User: The target is holo-[acyl-carrier-protein] synthase from Alphaproteobacteria: MIVGLGSDLIDIRRVEKTIARFGERFTERCFTEVERLKSDGRKARGASYAKRFAAKEACAKALGTGIARGVFWHEMGVVNLPGGKPTMELTGAAAVHLAALIPAGMEARIHLTITDDYPLAQAFVIIEAV
The starting nanobody is: QVQLVESGGGLVQAGGSLRLSCAASGRTSSLRAMAWFRRAPGKEREFVAAILLIIRSRYYTDSVKGRFTISRDHAKNTVSLQMNSLRPEDTAVYYCAASEDADLTAEEFDSWGQGTRVTVSA

In silico complex, binder last:
Amino acid sequence: MIVGLGSDLIDIRRVEKTIARFGERFTERCFTEVERLKSDGRKARGASYAKRFAAKEACAKALGTGIARGVFWHEMGVVNLPGGKPTMELTGAAAVHLAALIPAGMEARIHLTITDDYPLAQAFVIIEAV
Amino acid sequence: QVQLVESGGGLVQAGGSLRLSCAASGRTSSLRAMAWFRRAPGKEREFVAAILLIIRSRYYTDSVKGRFTISRDHAKNTVSLQMNSLRPEDTAVYYCAASEDADLTAEEFDSWGQGTRVTVSA
Repeated sequence: MIVGLGSDLIDIRRVEKTIARFGERFTERCFTEVERLKSDGRKARGASYAKRFAAKEACAKALGTGIARGVFWHEMGVVNLPGGKPTMELTGAAAVHLAALIPAGMEARIHLTITDDYPLAQAFVIIEAV
Repeated sequence: QVQLVESGGGLVQAGGSLRLSCAASGRTSSLRAMAWFRRAPGKEREFVAAILLIIRSRYYTDSVKGRFTISRDHAKNTVSLQMNSLRPEDTAVYYCAASEDADLTAEEFDSWGQGTRVTVSA
């Protein structure tokens, strides 16, 4: 049963400018350690961050909450399944909102796909109750 | 700093069931994921099942979907693998693994148990 759906399209160049201007202030505020380690090791560092930022936006839309005051960004982290397929891990307030979408006796399954074709990055999130 | 102890392995005939347990001790409050991997003789270690500990999402390799169930007892810091409809191809040493960062690739798991042997006879 699908309980949430969200997508986001982002301009990689805007993320690159933000990183150039604010550096670790932006990346540490908005991204998990896992996300930073993965992105900082890539040649296309800005595209990697942009895809993950788009994933957080898509996830927030799928939750139906938007990004609330307080830090939601790092509570929605992209992680990999075995074989490298991405999904989301949610913590803190984001995890609480997720639980509220899931009927009693069911569990959440988050489907994520991310892609980029410079200068665009895109993410798509489906939240399923199973 | 986390220690994992598996139990529940043994010999079973094809079509039978086993329940594996993994008890975690030590600095367990920071764990984000727990998983089962297996190594068949002469093969590389392969992913079997995982659970994200905060949102309790569960993931399975395709060959075990519908037959195996990963579950967590939060009060006991125990993760179990219920293995039903066992096949000879499921014969392997099964390892419990834990990670503090919720990434489910094998190299990202920080802590590993010593393994428990499962043998499925024809």
Where do they meet?

Advisor: The site centers on target strands V79 to L81, T87 to L90 and E107 to I110, with neighboring loops and helices. The binder mainly uses its CDR2 and CDR3 loops. Numbering is sequential along each chain, without an antibody scheme. All structures and effects on binding here are computed predictions, not laboratory measurements.

User: What does the binder replacement A102->N do?

Advisor: Predicted binding is far weaker. A102, in CDR3, rests against target E89, and with asparagine the binder cannot be placed reliably. A larger, polar side chain may not fit where the methyl group sits. The starting design remains the current lead.

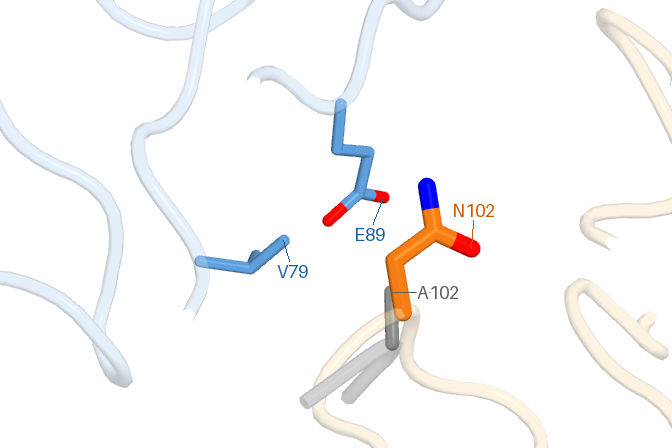
A102->N near target V79 and E89, with the old side chain gray, the new one orange and target residues blue. Each close-up shows one of several predicted models, with close polar atoms joined by dashes; the text counts only contacts that most of the models share.

User: How about R58->T + A106->E?

Advisor: The modelled interface improves, and this becomes the current lead. In CDR2, R58 forms a salt bridge with target E107. T58 instead hydrogen-bonds to that glutamate and adds backbone hydrogen bonds with target E107 and R109. Binder D103 also gains a hydrogen bond to the backbone of target N80. Position 106, in CDR3, has no lasting contact either way, so threonine, which suits extended backbones, is the likelier contributor, though neither replacement is tested alone.

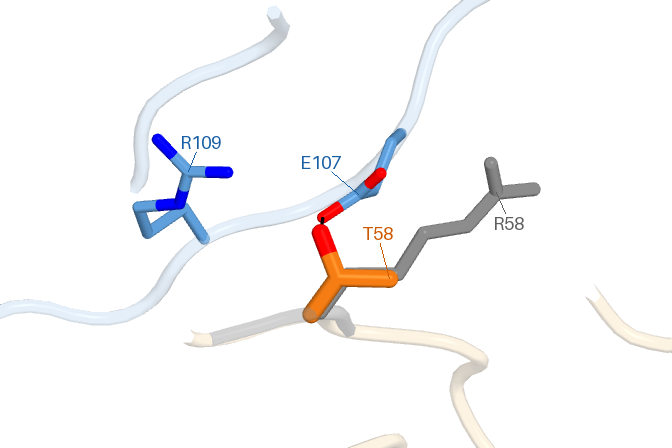
R58->T beside target E107 and R109.

User: What happens with L104->F?

Advisor: It ranks far worse and is dropped. Both CDR3 residues pair their backbone with target N80 and lie against target L81 and P82. Elsewhere, binder L52 and Y59 gain packing on target E89 and T87 respectively, but binder T58 loses its hold on target E107. The bulky ring may shift the binder at that contact's expense.

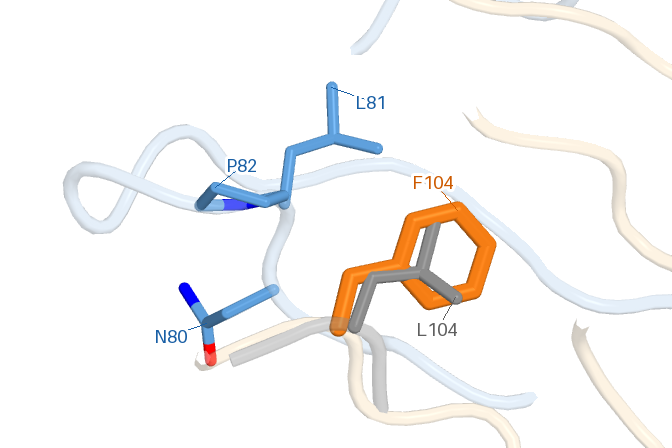
L104->F beside target N80, L81 and P82.

User: And T58->R + L104->P?

Advisor: The modelled interaction gets much weaker, and no dependable pose emerges. This step removes the threonine bonded to target E107 and R109 and puts proline opposite target N80. Proline has no amide hydrogen for backbone pairing, making it the stronger suspect, since the starting design accommodates R58.

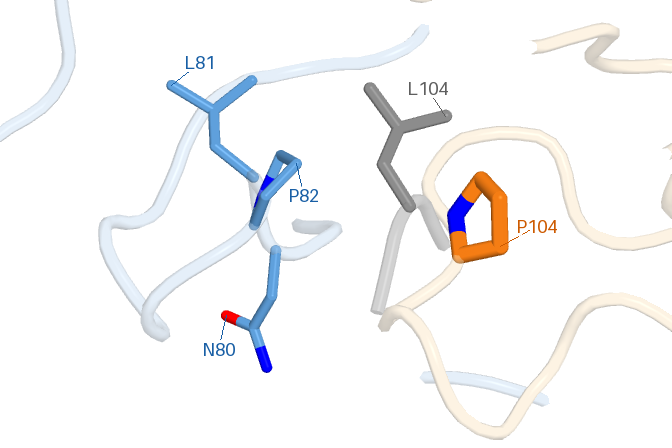
L104->P overlaid on the earlier pose, with target N80, L81 and P82.

User: What does R32->E do?

Advisor: This variant is expected to be a far weaker binder. R32, in CDR1, forms a salt bridge with target E89, whereas the glutamate version finds no clear placement. Two facing negative charges probably repel.

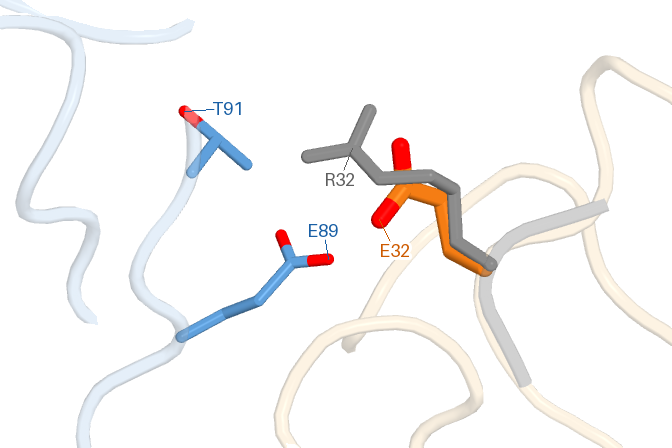
R32->E overlaid on the earlier pose, with target E89 and T91.

User: What about R32->Y + L52->D?

Advisor: The modelled interface deteriorates sharply, leaving the pose uncertain. Tyrosine cannot keep the salt bridge to target E89. L52, in CDR2, only grazes target M88, but aspartate there would bring negative charge near the same glutamate. Either change could be responsible.

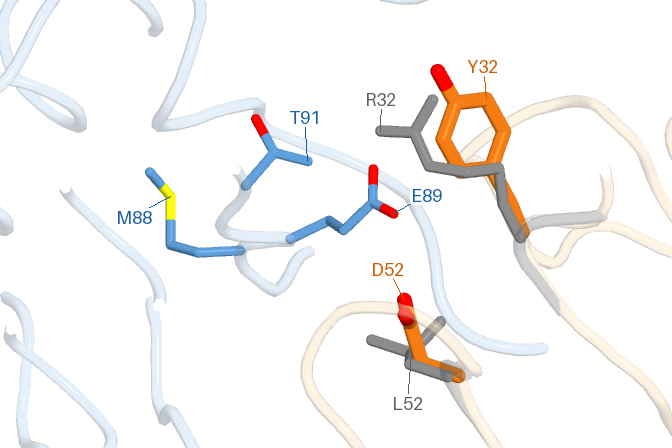
R32->Y + L52->D overlaid on the earlier pose, with target M88, E89 and T91.

User: How does I54->V + S57->D fare?

Advisor: It ranks far worse, with no trustworthy complex. In the current lead's CDR2, I54 leans on target T91 and S57 hydrogen-bonds to the backbone of target A108. Valine has less reach, and aspartate cannot donate a hydrogen bond as serine does, so both contacts may suffer.

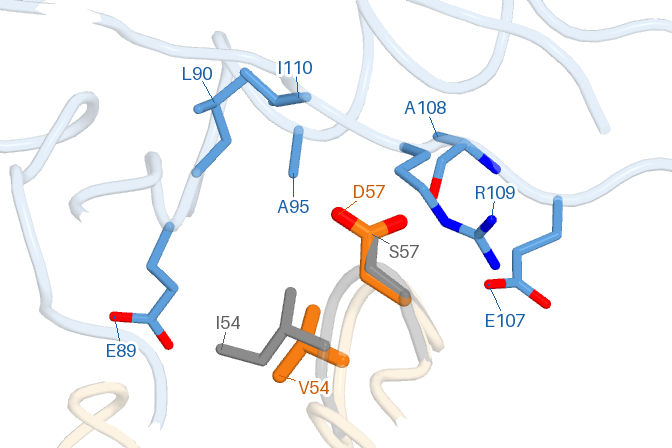
I54->V + S57->D overlaid on the earlier pose, with target residues including L90, E107 and A108.

User: And I55->L + R56->F?

Advisor: Predicted binding is much weaker. Binder I55 nestles against hydrophobic target L90 and L98, while binder R56 only brushes target E107. Leucine's different branching may fit poorly, or the swap of a charge for a ring may disturb CDR2. The variant has no reliable pose to settle the question.

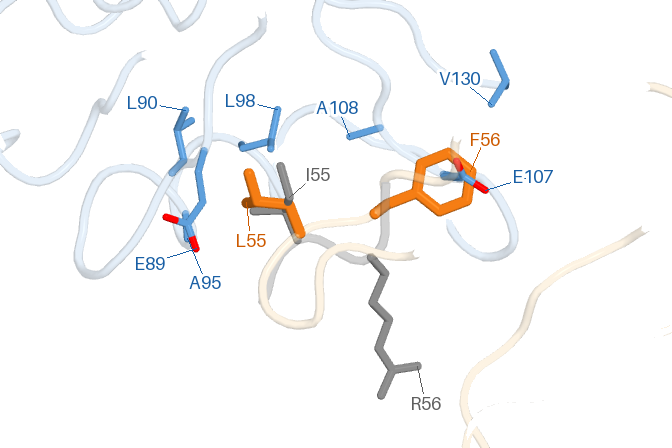
I55->L + R56->F overlaid on the earlier pose, with target residues including L90, A95, L98 and E107.

User: What comes of L52->F + L104->M?

Advisor: The modelled interaction gets stronger, and both replacements enter the current lead. Where L52 hardly reaches the target, F52 lies against target V79, L81, T87 and E89, plausibly filling spare room. M104 keeps leucine's backbone bond to target N80 and its contacts with target L81 and P82. Binder D103 shifts its packing from target N80 to V34. The ring is an appealing explanation, but this step does not separate the two.

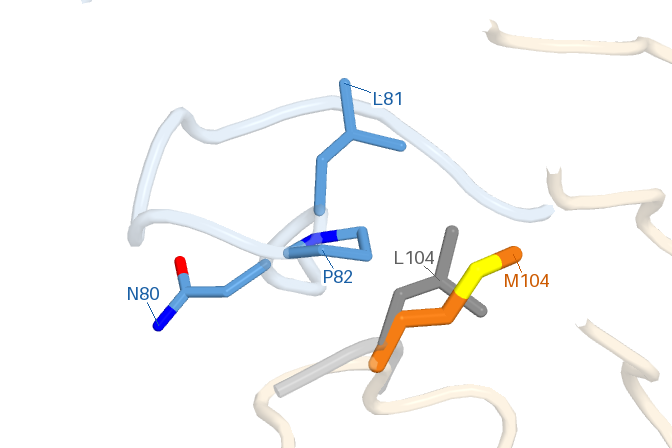
L104->M beside target N80, L81 and P82.

User: What about F52->K + D103->Y?

Advisor: The variant is expected to be a much weaker binder, and its placement is unresolved. Lysine would put a charge on the partly hydrophobic patch under binder F52. Tyrosine may be too large to replace binder D103, which sits against target V34.

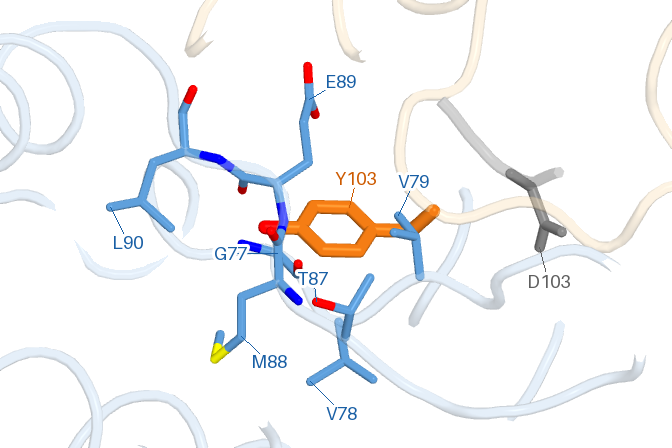
D103->Y overlaid on the earlier pose, with target residues including V79, T87 and E89.

User: What does D101->S do?

Advisor: Predicted binding is stronger, making this the current lead. In CDR3, D101 presses against target V34, while S101 only skims target V34 and V79. The contacts alone do not explain the gain; removing a charge beside hydrophobic valines may help.

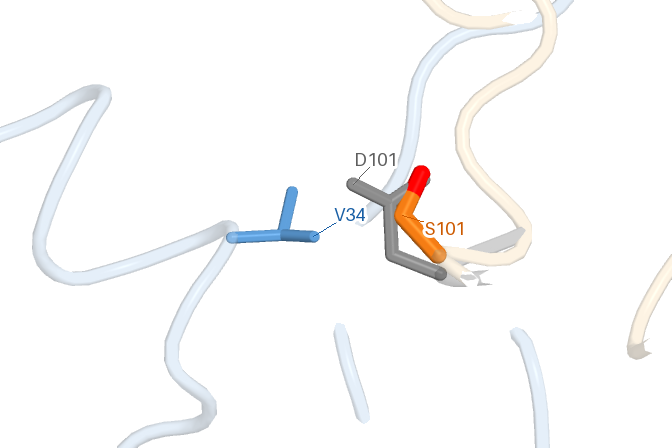
D101->S beside target V34.

User: How about F52->L + R56->N?

Advisor: It ranks worse and is not kept. L52 retains contact with target E89 but lacks the ring's packing on target V79, L81 and T87. N56, like arginine, scarcely meets target E107, and binder S57 loses its bond to target A108. Reduced packing or a shifted CDR2 could account for this.

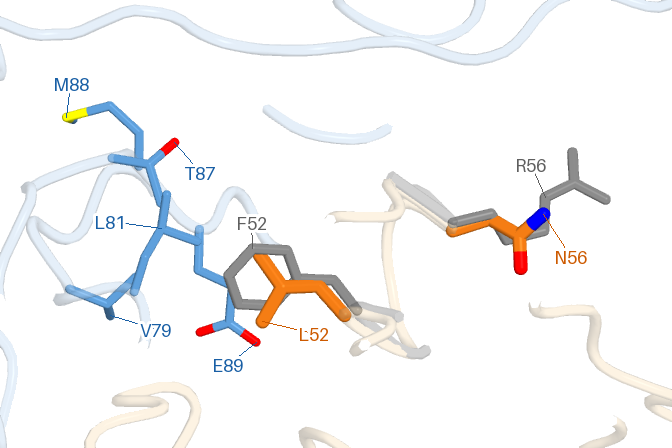
F52->L + R56->N with target V79, L81, T87, M88 and E89.

User: And S57->R?

Advisor: The modelled interface deteriorates greatly, and no convincing pose remains. Serine's small hydroxyl bonds to the backbone of target A108, and arginine is probably too long for so close an approach.

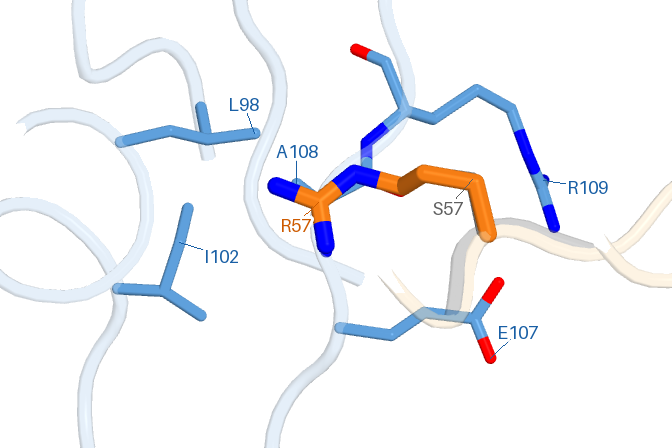
S57->R overlaid on the earlier pose, with target residues including L98, E107 and A108.

User: What happens with S57->G + T58->I?

Advisor: Predicted binding is far weaker, with the binder's position in doubt. Both hydroxyls disappear, removing the groups that bond to target E107, A108 and R109. Glycine may also loosen the loop, though each replacement's share is unknown.

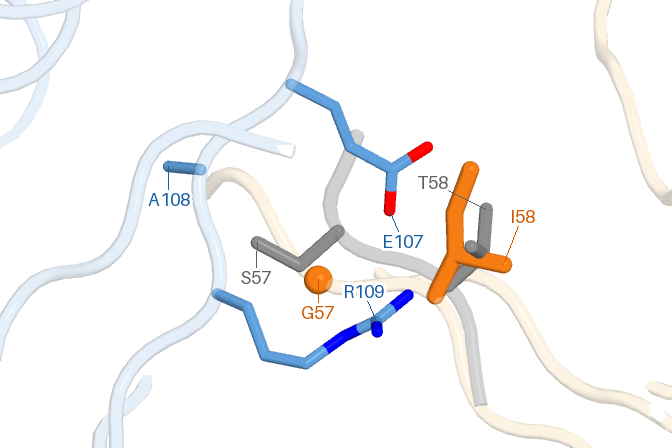
S57->G + T58->I overlaid on the earlier pose, with target E107, A108 and R109.

User: How does Y59->D fare?

Advisor: It ranks far worse. Y59, in CDR2, lies across target L81 and R109, and the aspartate variant has no settled pose. A short carboxylate presumably cannot replace that broad ring, even with an arginine nearby.

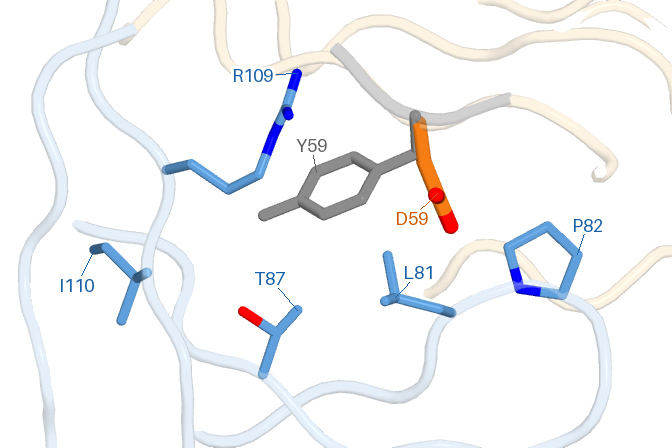
Y59->D overlaid on the earlier pose, with target residues including L81, T87 and R109.

User: What about S101->D + M104->A?

Advisor: The modelled interaction gets much weaker, and the complex is no longer dependable. An earlier lead holds its pose with D101 and differs only at binder position 104, which points to alanine. Its methyl group is probably too short to cover target L81 and P82 as methionine does.

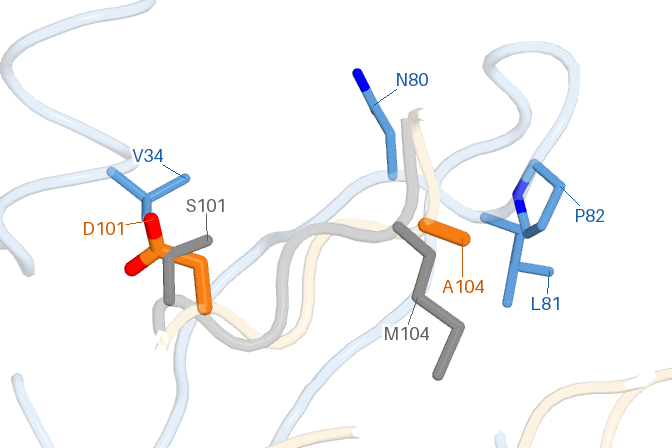
S101->D + M104->A overlaid on the earlier pose, with target V34, N80, L81 and P82.

User: And F52->L + S101->N?

Advisor: Predicted binding is about the same, so the current lead stays. L52 again keeps only target E89, while N101 settles against target V34. Binder Y59 loses its packing on target R109, and binder D103 on target V34. Asparagine may offset the missing ring, or the ring may matter less than its contacts suggest.

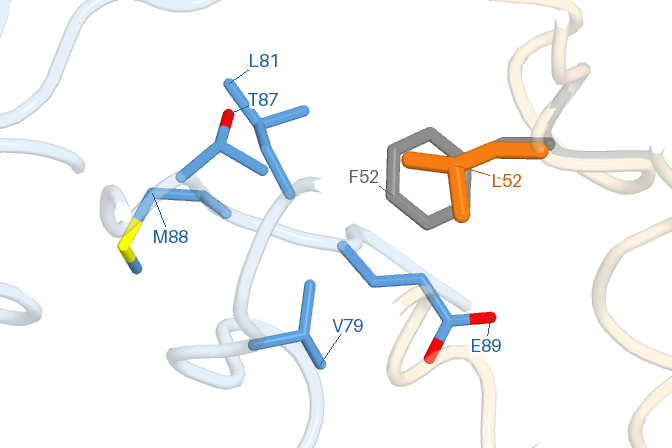
F52->L with target V79, L81, T87, M88 and E89.

User: Which design is best overall?

Advisor: The one carrying L52->F + R58->T + D101->S + L104->M + A106->E ranks far better than the start and has a confidently predicted interface. Its sequence is: QVQLVESGGGLVQAGGSLRLSCAASGRTSSLRAMAWFRRAPGKEREFVAAIFLIIRSTYYTDSVKGRFTISRDHAKNTVSLQMNSLRPEDTAVYYCAASESADMTEEEFDSWGQGTRVTVSA

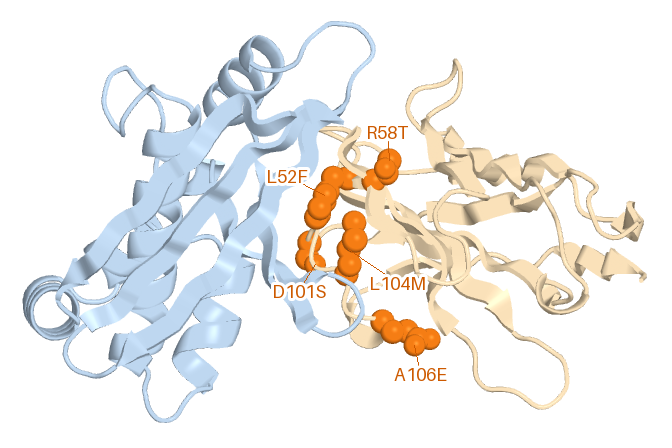
The whole final complex, with the target pale blue, the binder pale orange and side chains that differ from the start as orange spheres.

User: What does this target want from a binder?

Advisor: The predictions favor small hydroxyl side chains at binder positions 57 and 58, bonding along target E107 to R109, and a positive R32 facing target E89. They also favor nonpolar packing: binder I54 on target T91, I55 on target L90, A95 and L98, and Y59 on target L81. Phenylalanine at binder position 52 covers more surface, although leucine does about as well when paired with N101.

In CDR3, they favor a small A102, an uncharged residue at 101, and methionine or leucine at 104, whose backbone pairs with target N80 while its side chain covers target L81 and P82.

They disfavor acidic residues at binder positions 32 and 59, arginine at 57, asparagine at 102, and phenylalanine, alanine or probably proline at 104. The preferences at 52, 54, 55 and 58 are less certain, because they rest on paired replacements.